Client: The target is an inositol-phosphate phosphatase: MDMVQLEEEGIGYRDLSKALVLTEIGPKRDPATLKLFLSNMERLLHAKAHGVRVIGSSTLALCHLASGAADAYYQFGLHCWDLAAATVIIREAGGIVMDTSGGPLDLMSCRVVAAGTREMATLIARALQTINYGRDDEK
The starting binder is this nanobody: QVQLVESGGGLVQPGGSLRLSCAASRSTYDFFAFGWYRQAPGKERESVASHIIGTPSEYADSVKGRFTISRDNAKNTVYLQMNSLKPEDTAVYYCTTLRPGSPRPSWGQGTQVTVSS

This is the structural model for those sequences.
């Protein structure tokens, strides 16, 4: 069922509503990983994001989200320490942090979605393909 | 560096309760985050419960409402209260922590929980 059909039926389907989404490229640069990274940007744009920006600093990106200067953040390849710090920053600002699957946060997963609302975080999570960086508990 | 030692595991019947303890070699006041993971034979390790200071605790869907994570700083101990235990909860349970300035989580050795009639 597509978004046009849902709206015609009055179901109230939501896209990203011109959200500004922040992310970082992560440490793996092999062609397959870069293809997934670029595909995720395309998927978010098809879902009507205003844009997907890479600032070059996860800390600055999270500050932008916390201040309301951006609407969402996601990252793959974020290790447990940085993931825990990101969680504190966003939750103290009243935001939502979850796994990219849409489930509860997993500190060892090396992946995260954050947004100002659960609805936005869930929409981002549904749009993303997982980029596998492994887990912090596998060594 | 902090050492973690889990205890309180054992054999319990379905529907029973256990409380796991994770004794830390240093003050738990400094723990930025702490959690419990479990690994059943032939399965990947999975998150069970976690707490990041200043935020609500998180639980796996399979244990939500049955398990509770907590910390007692006077005893330098993290706990996992496990109620209404099911056979699928059978696993080795591991405690983990993150401290400020540490790039790696600390882990305990694990404690076996077996739920069987």
């Amino acid at each position: 069922m597509d978004m046009v059909q849902l709206e015609e039926e009055g179901i109230g389907y939501r896209d990203l509503s011109k959200a500004l989404v922040l992310t970082e490229i992560g440490p793996k640069r092999d062609p397959a990983t870069l293809k997934l990274f670029l595909s995720n940007m395309e998927r978010l744009l098809h879902a009507k994001a205003h844009g997907v920006r890479v600032i070059g600093s996860s800390t600055l990106a999270l500050c932008h989200l916390a201040s309301g200067a951006a609407d969402a953040y996601y990252q793959f390849g974020l290790h447990c320490w940085d993931l825990a710090a990101a969680t504190v920053i966003i939750r103290e600002a009243g935001g939502i942090v979850m796994d990219t699957s849409g489930g509860p946060l997993d500190l060892m997963s090396c992946r995260v979605v954050a947004a100002g609302t659960r609805e936005m975080a869930t929409l981002i999570a549904r749009a993303l393909q997982t980029i596998n960086y492994g887990r912090d508990d596998e060594k | 560096q902090v050492q973690l030692v889990e205890s309180g595991g054992g054999l319990v019947q379905p529907g029973g309760s256990l409380r796991l303890s994770c004794a830390a070699s240093r003050s738990t006041y400094d723990f930025f985050a702490f959690g419990w993971y479990r690994q059943a034979p032939g399965k990947e390790r999975e998150s069970v419960a976690s707490h990041i200071i200043g935020t609500p605790s998180e639980y796996a869907d399979s244990v939500k409402g049955r398990f509770t994570i907590s910390r007692d700083n006077a005893k330098n101990t993290v706990y996992l209260q496990m109620n209404s235990l099911k056979p699928e909860d059978t696993a080795v349970y591991y405690c983990t922590t993150l401290r400020p300035g540490s790039p790696r989580p600390s882990w305990g050795q694990g404690t076996q929980v077996t739920v069987s009639s």
Where do they meet?

Consultant: On the target's helical residues C80 to E92, the loop from P104 to M108, and the region around D137. The nanobody, numbered sequentially rather than by an antibody scheme, brings its CDR loops and some framework residues. All structures and binding effects here are computed, and none is measured.

Client: The first trial changes the binder by I52V and P105A. Which binds more tightly, this or the start?

Consultant: The start, by prediction. Its I52 in CDR2 rests against target A84, T87 and L107, and its P105 in CDR3 against target C80 and M108. The variant has no reliable pose. Both substitutions trim nonpolar surface, but their effects cannot be separated.

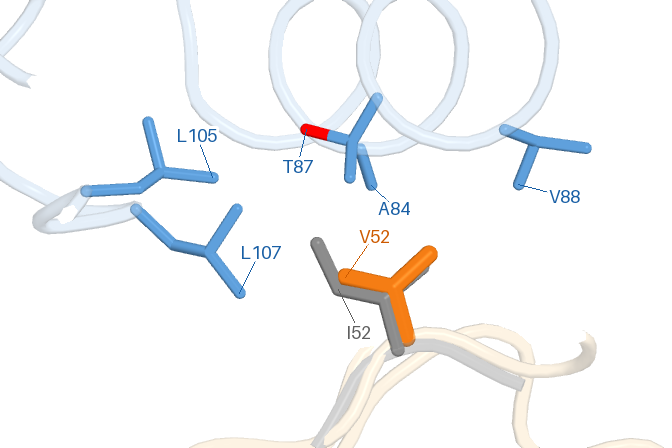
I52V by target A84, T87, V88, L105 and L107, with the old side chain gray, the new one orange and the target's residues blue. These views use one predicted model apiece and draw its polar contacts as dashes; the discussion ignores those that don't recur across predictions.

Client: What is the net effect of Y29L?

Consultant: A predicted loss, with no dependable placement. Binder Y29 in CDR1 has no consistent target contact, so the contacts don't explain this.

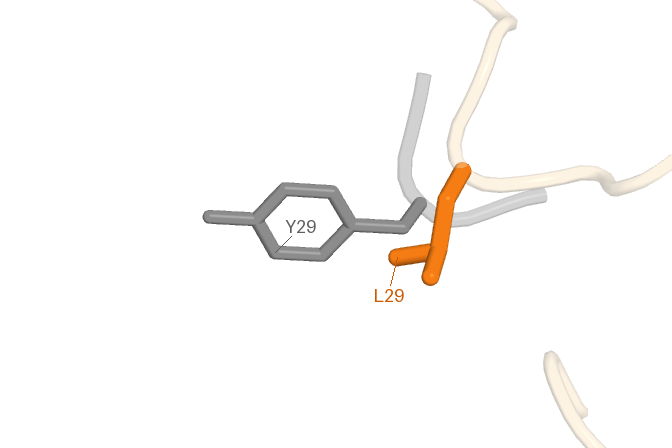
Y29L, with no target residue near enough to draw.

Client: Does E58L with S102P outperform the start?

Consultant: No, it is predicted to underperform, and its pose is uncertain. Binder E58 in CDR2 forms a salt bridge with target R91, while S102 in CDR3 only grazes target W81. Leucine cannot pair with a charge, though the new proline may also matter.

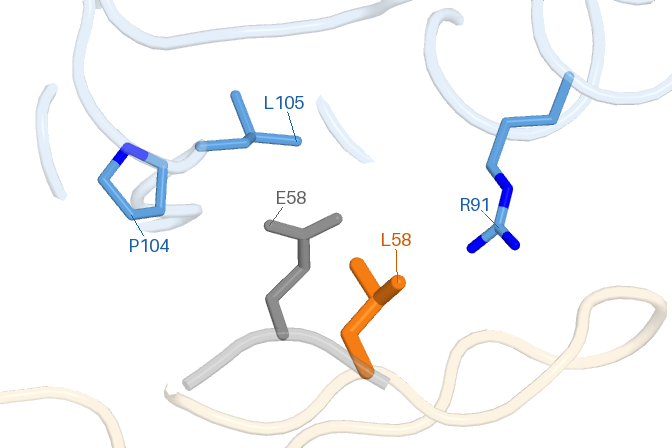
E58L by target R91, P104 and L105.

Client: Which binds better, the start or Y59G with P105R?

Consultant: The start, as modelled; the variant cannot be placed with confidence. Binder Y59 in CDR2 only brushes target P104, but glycine may loosen the backbone. Arginine at binder 105 brings charge where proline meets nonpolar C80 and M108 of the target. Either could hurt.

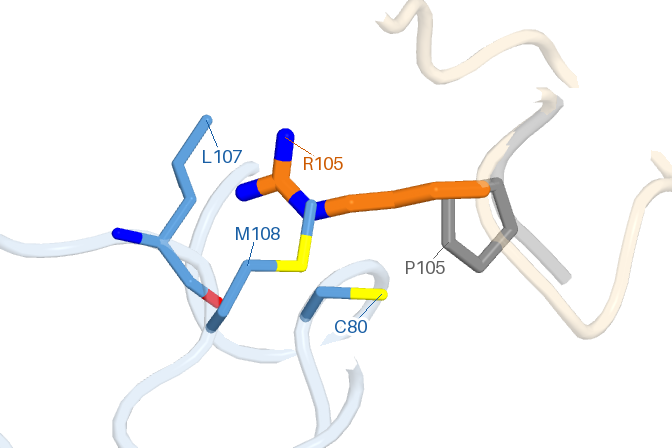
P105R laid onto the earlier design's pose, by target C80, L107 and M108.

Client: What does E58D do overall?

Consultant: It gives a large predicted gain and becomes the working design. Aspartate keeps the salt bridge to target R91 and adds packing against target L105. Binder T96 now meets target M108, while binder I52 leaves target L107. The same charge on a shorter side chain probably lets the surfaces settle together better.

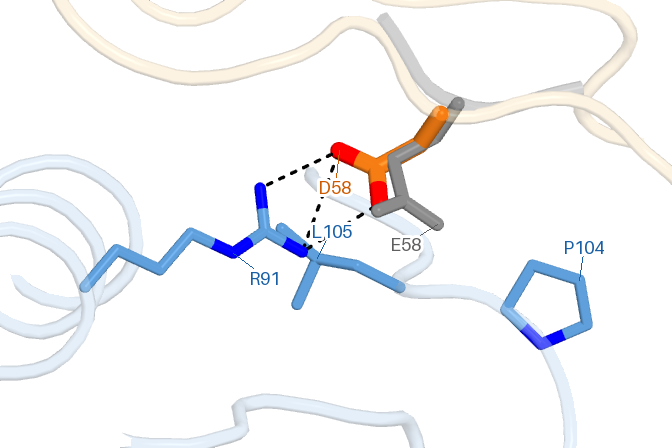
E58D by target R91, P104 and L105.

Client: Does T55V with L98P beat the working design?

Consultant: No, it is expected to bind far worse, with no trustworthy pose. Binder T55 in CDR2 lies against target V88 and R91 and hydrogen-bonds to R91; valine lacks the hydroxyl. Binder L98 in CDR3 covers target C80 and W81; proline shortens that reach and constrains the backbone. Both are plausible causes.

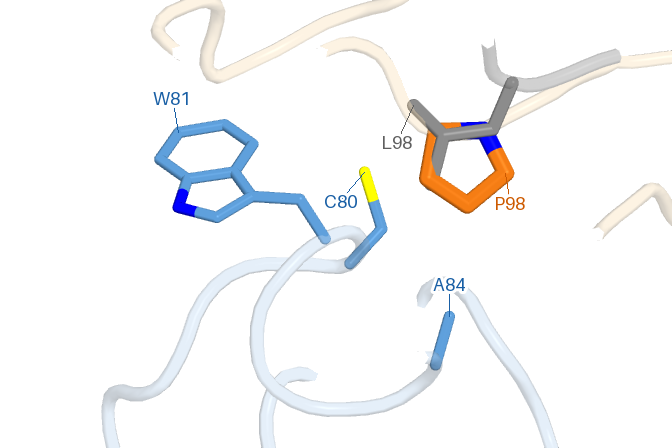
L98P by target C80, W81 and A84.

Client: How does T55M with S102I compare?

Consultant: The working design is predicted to bind much more tightly. Methionine still meets target V88 and R91 and reaches E92, but the hydrogen bond to R91 goes. Binder I102, like serine, just skims target W81. Binder I52 regains target L107, while binder Y37 loses its hydrogen bond to that residue's backbone. Extra packing may not repay lost hydrogen bonds, although neither substitution is isolated.

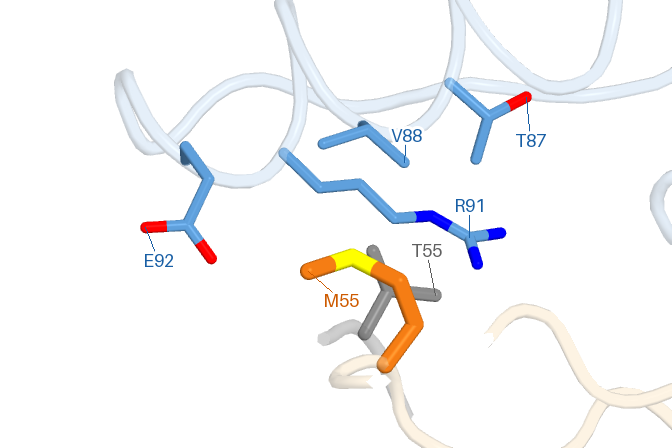
T55M by target T87, V88, R91 and E92.

Client: What is the net effect of I52W with L98F?

Consultant: A large predicted loss, without a credible pose. Binder I52 sits against target A84 and T87, and binder L98 against target C80 and W81. Both replacements are bulkier aromatics, so crowding at either is possible.

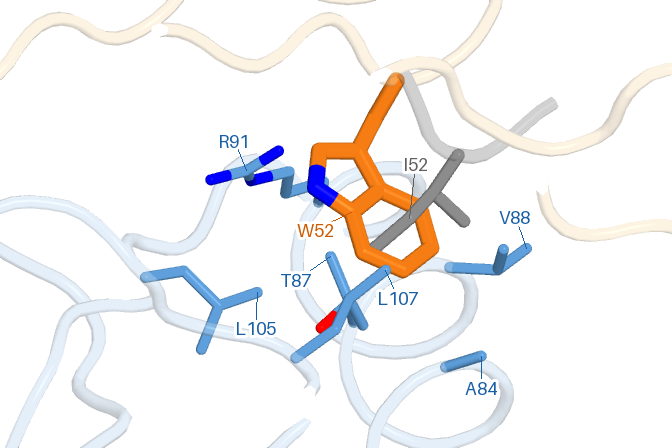
I52W by target A84, T87, V88, R91, L105 and L107.

Client: Does D58Q improve on the working design?

Consultant: No, predicted binding falls sharply and the pose becomes uncertain. Aspartate pairs with target R91 and touches target L105. Glutamine is neutral and longer, so this lone substitution supports a preference for a short acid.

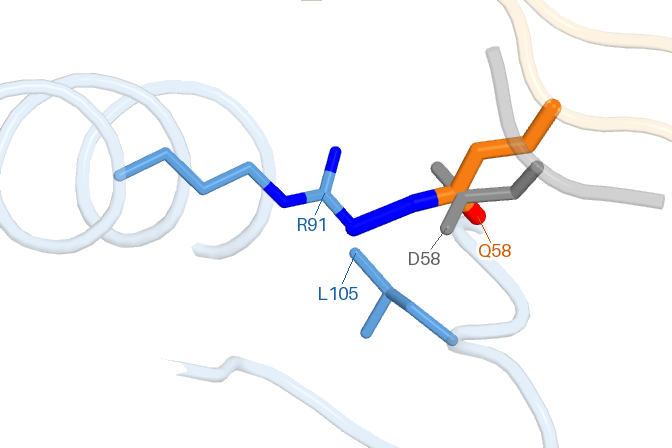
D58Q by target R91 and L105.

Client: Which binds more tightly, the working design or T96F with P103R?

Consultant: The variant, by prediction, so it becomes the working design, retaining D58. In CDR3, T96 meets only target M108, whereas phenylalanine also reaches target L107, a good nonpolar match. Arginine at binder 103 lies against target W81, as proline does. Binder R45 picks up target D137, and binder I52 regains target L107. The credit belongs to the pair.

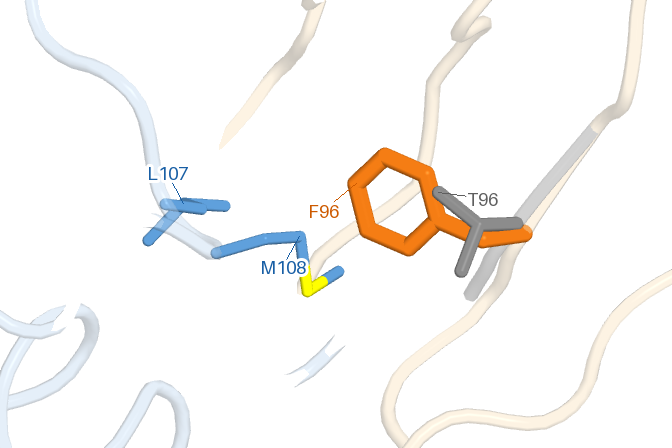
T96F by target L107 and M108.

Client: What comes of D58G with P105S?

Consultant: A large loss in modelled binding. Glycine gives up the salt bridge to target R91 and the contact with target L105. Serine only grazes target C80 and M108, where proline packs, and binder D61 leaves target P104. Charge pairing and nonpolar contact weaken together, so their shares are unknown.

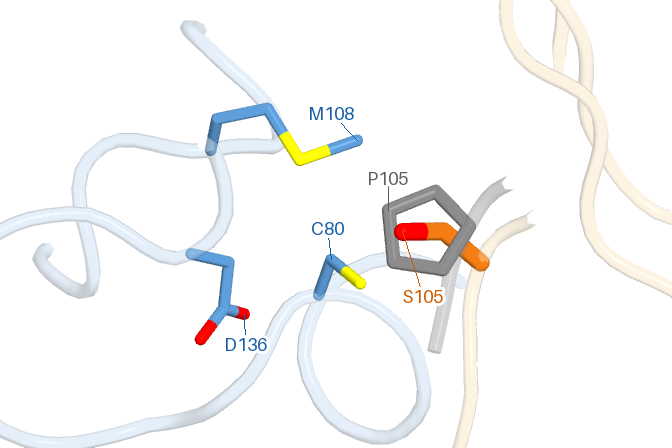
P105S by target C80, M108 and D136.

Client: Does F32V with A33L outperform the working design?

Consultant: No, it is predicted to do far worse. In CDR1, F32 covers target A84, A85 and V88, while valine holds no steady contact. Leucine at binder 33 presses on target L107, which alanine hardly reaches. Losing the ring is a likely cost, though leucine could also disturb the fit.

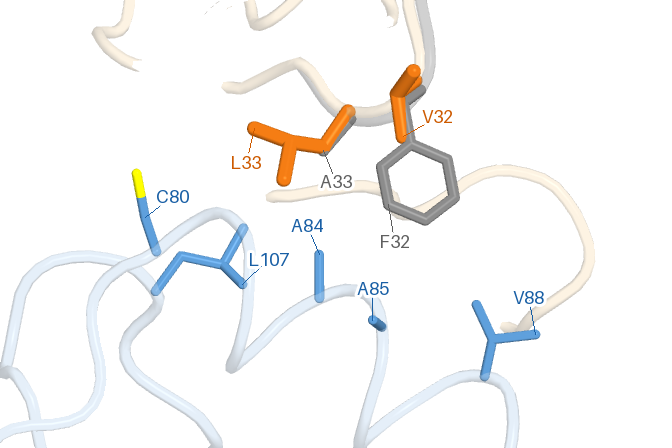
F32V and A33L by target C80, A84, A85, V88 and L107.

Client: How does G54A compare?

Consultant: The two look equivalent in prediction, so the working design stays. At this CDR2 position, glycine and alanine both just brush target E92. Binder P56 loses its backbone hydrogen bond to target R91, at no evident cost.

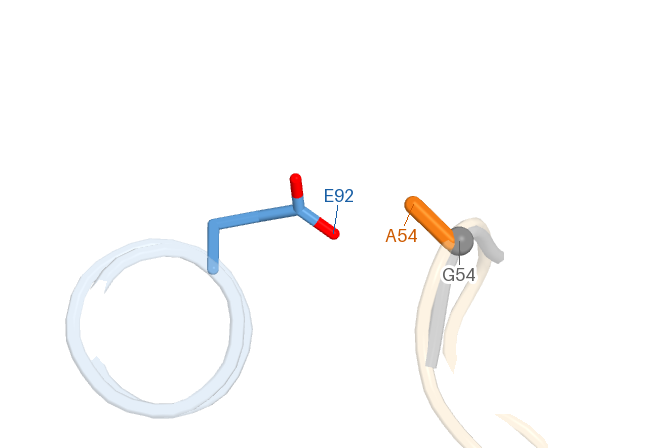
G54A by target E92.

Client: What is the net effect of L98A with S102T?

Consultant: A predicted loss. Alanine keeps little of leucine's contact with target C80 and W81, and threonine, like serine, only skims W81. Binder P100 gains target W81 and binder P105 gains target D136, but binder P56 loses its bond to target R91 and binder D58 leaves target L105. The reduced cover at binder 98 is a plausible, unisolated cause.

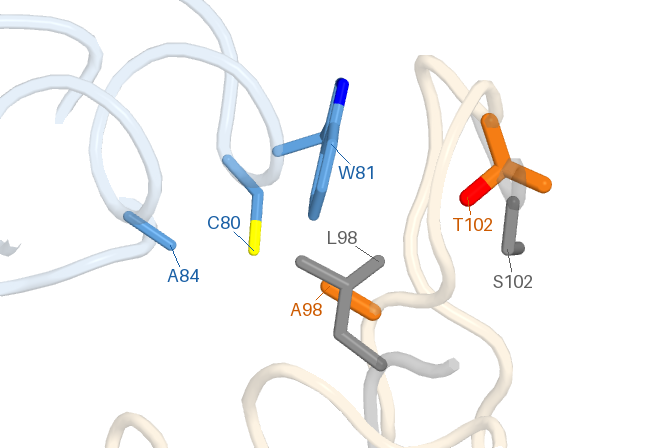
L98A and S102T by target C80, W81 and A84.

Client: Does F32Y outperform the working design?

Consultant: No, they are predicted to perform alike, and F32 stays. Tyrosine keeps the packing on target A84, A85 and V88 and adds a hydrogen bond to the A85 backbone, while binder P56 loses its bond to target R91. The shared ring seems to be what counts.

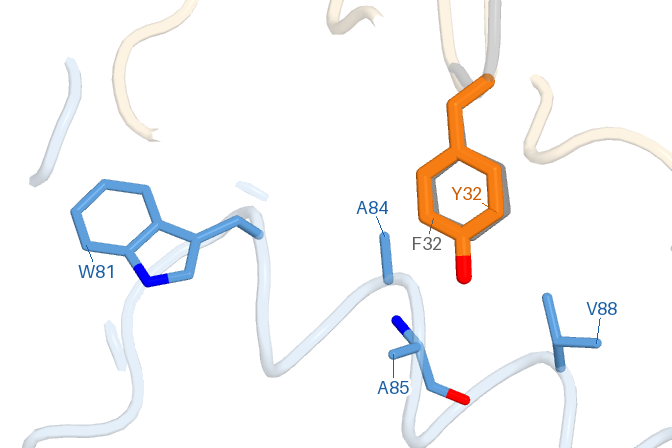
F32Y by target W81, A84, A85 and V88.

Client: Which is tighter, the working design or S102E?

Consultant: Neither, as modelled, so serine stays. Both side chains make only glancing contact with target W81, which may be why the added charge matters little.

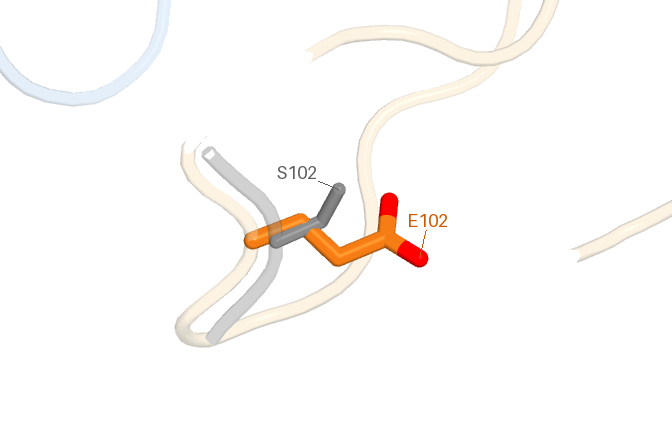
S102E, with no target residue near enough to draw.

Client: Which design is best overall?

Consultant: The one carrying E58D, T96F and P103R. It is predicted to bind far better than the start, with a confidently modelled interface: QVQLVESGGGLVQPGGSLRLSCAASRSTYDFFAFGWYRQAPGKERESVASHIIGTPSDYADSVKGRFTISRDNAKNTVYLQMNSLKPEDTAVYYCFTLRPGSRRPSWGQGTQVTVSS

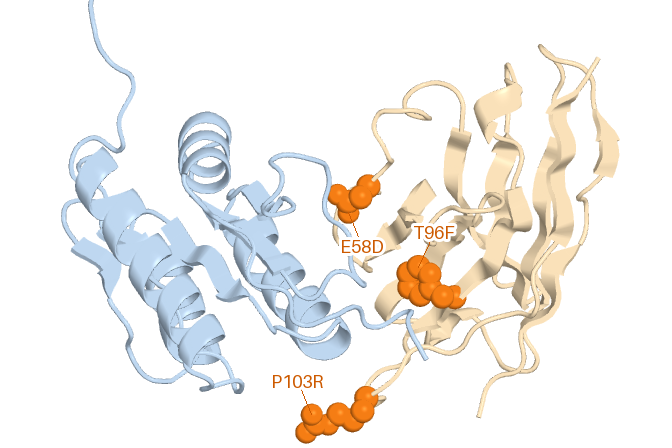
The final complex, target pale blue and binder pale orange, with side chains that differ from the start as orange spheres.

Client: What does this target want from a binder?

Consultant: The predictions favor polar partners for target R91: above all a short acid at binder 58, and probably threonine's hydroxyl at 55. They favor an aromatic ring at binder 32 over target A84, A85 and V88, and medium aliphatic side chains at binder 52, against target A84, T87 and L107, and at binder 98, against target C80 and W81.

Around target L107 and M108 they favor nonpolar cover from binder F96 and P105, with F96 supported only alongside R103, which lies on target W81. In the framework, binder Y37 hydrogen-bonds to target D106 and the adjoining backbone, while binder R45 and W107 meet target D137; none of those three is varied here.

The predictions argue against removing the charge at binder 58 and, less certainly because the substitutions come in pairs, against shrinking 32, resizing 52 or 98, or replacing T55 or P105. Alanine at binder 54 and glutamate at 102 look tolerated, but the cost of Y29L warns that a residue without steady target contact is not always free to change.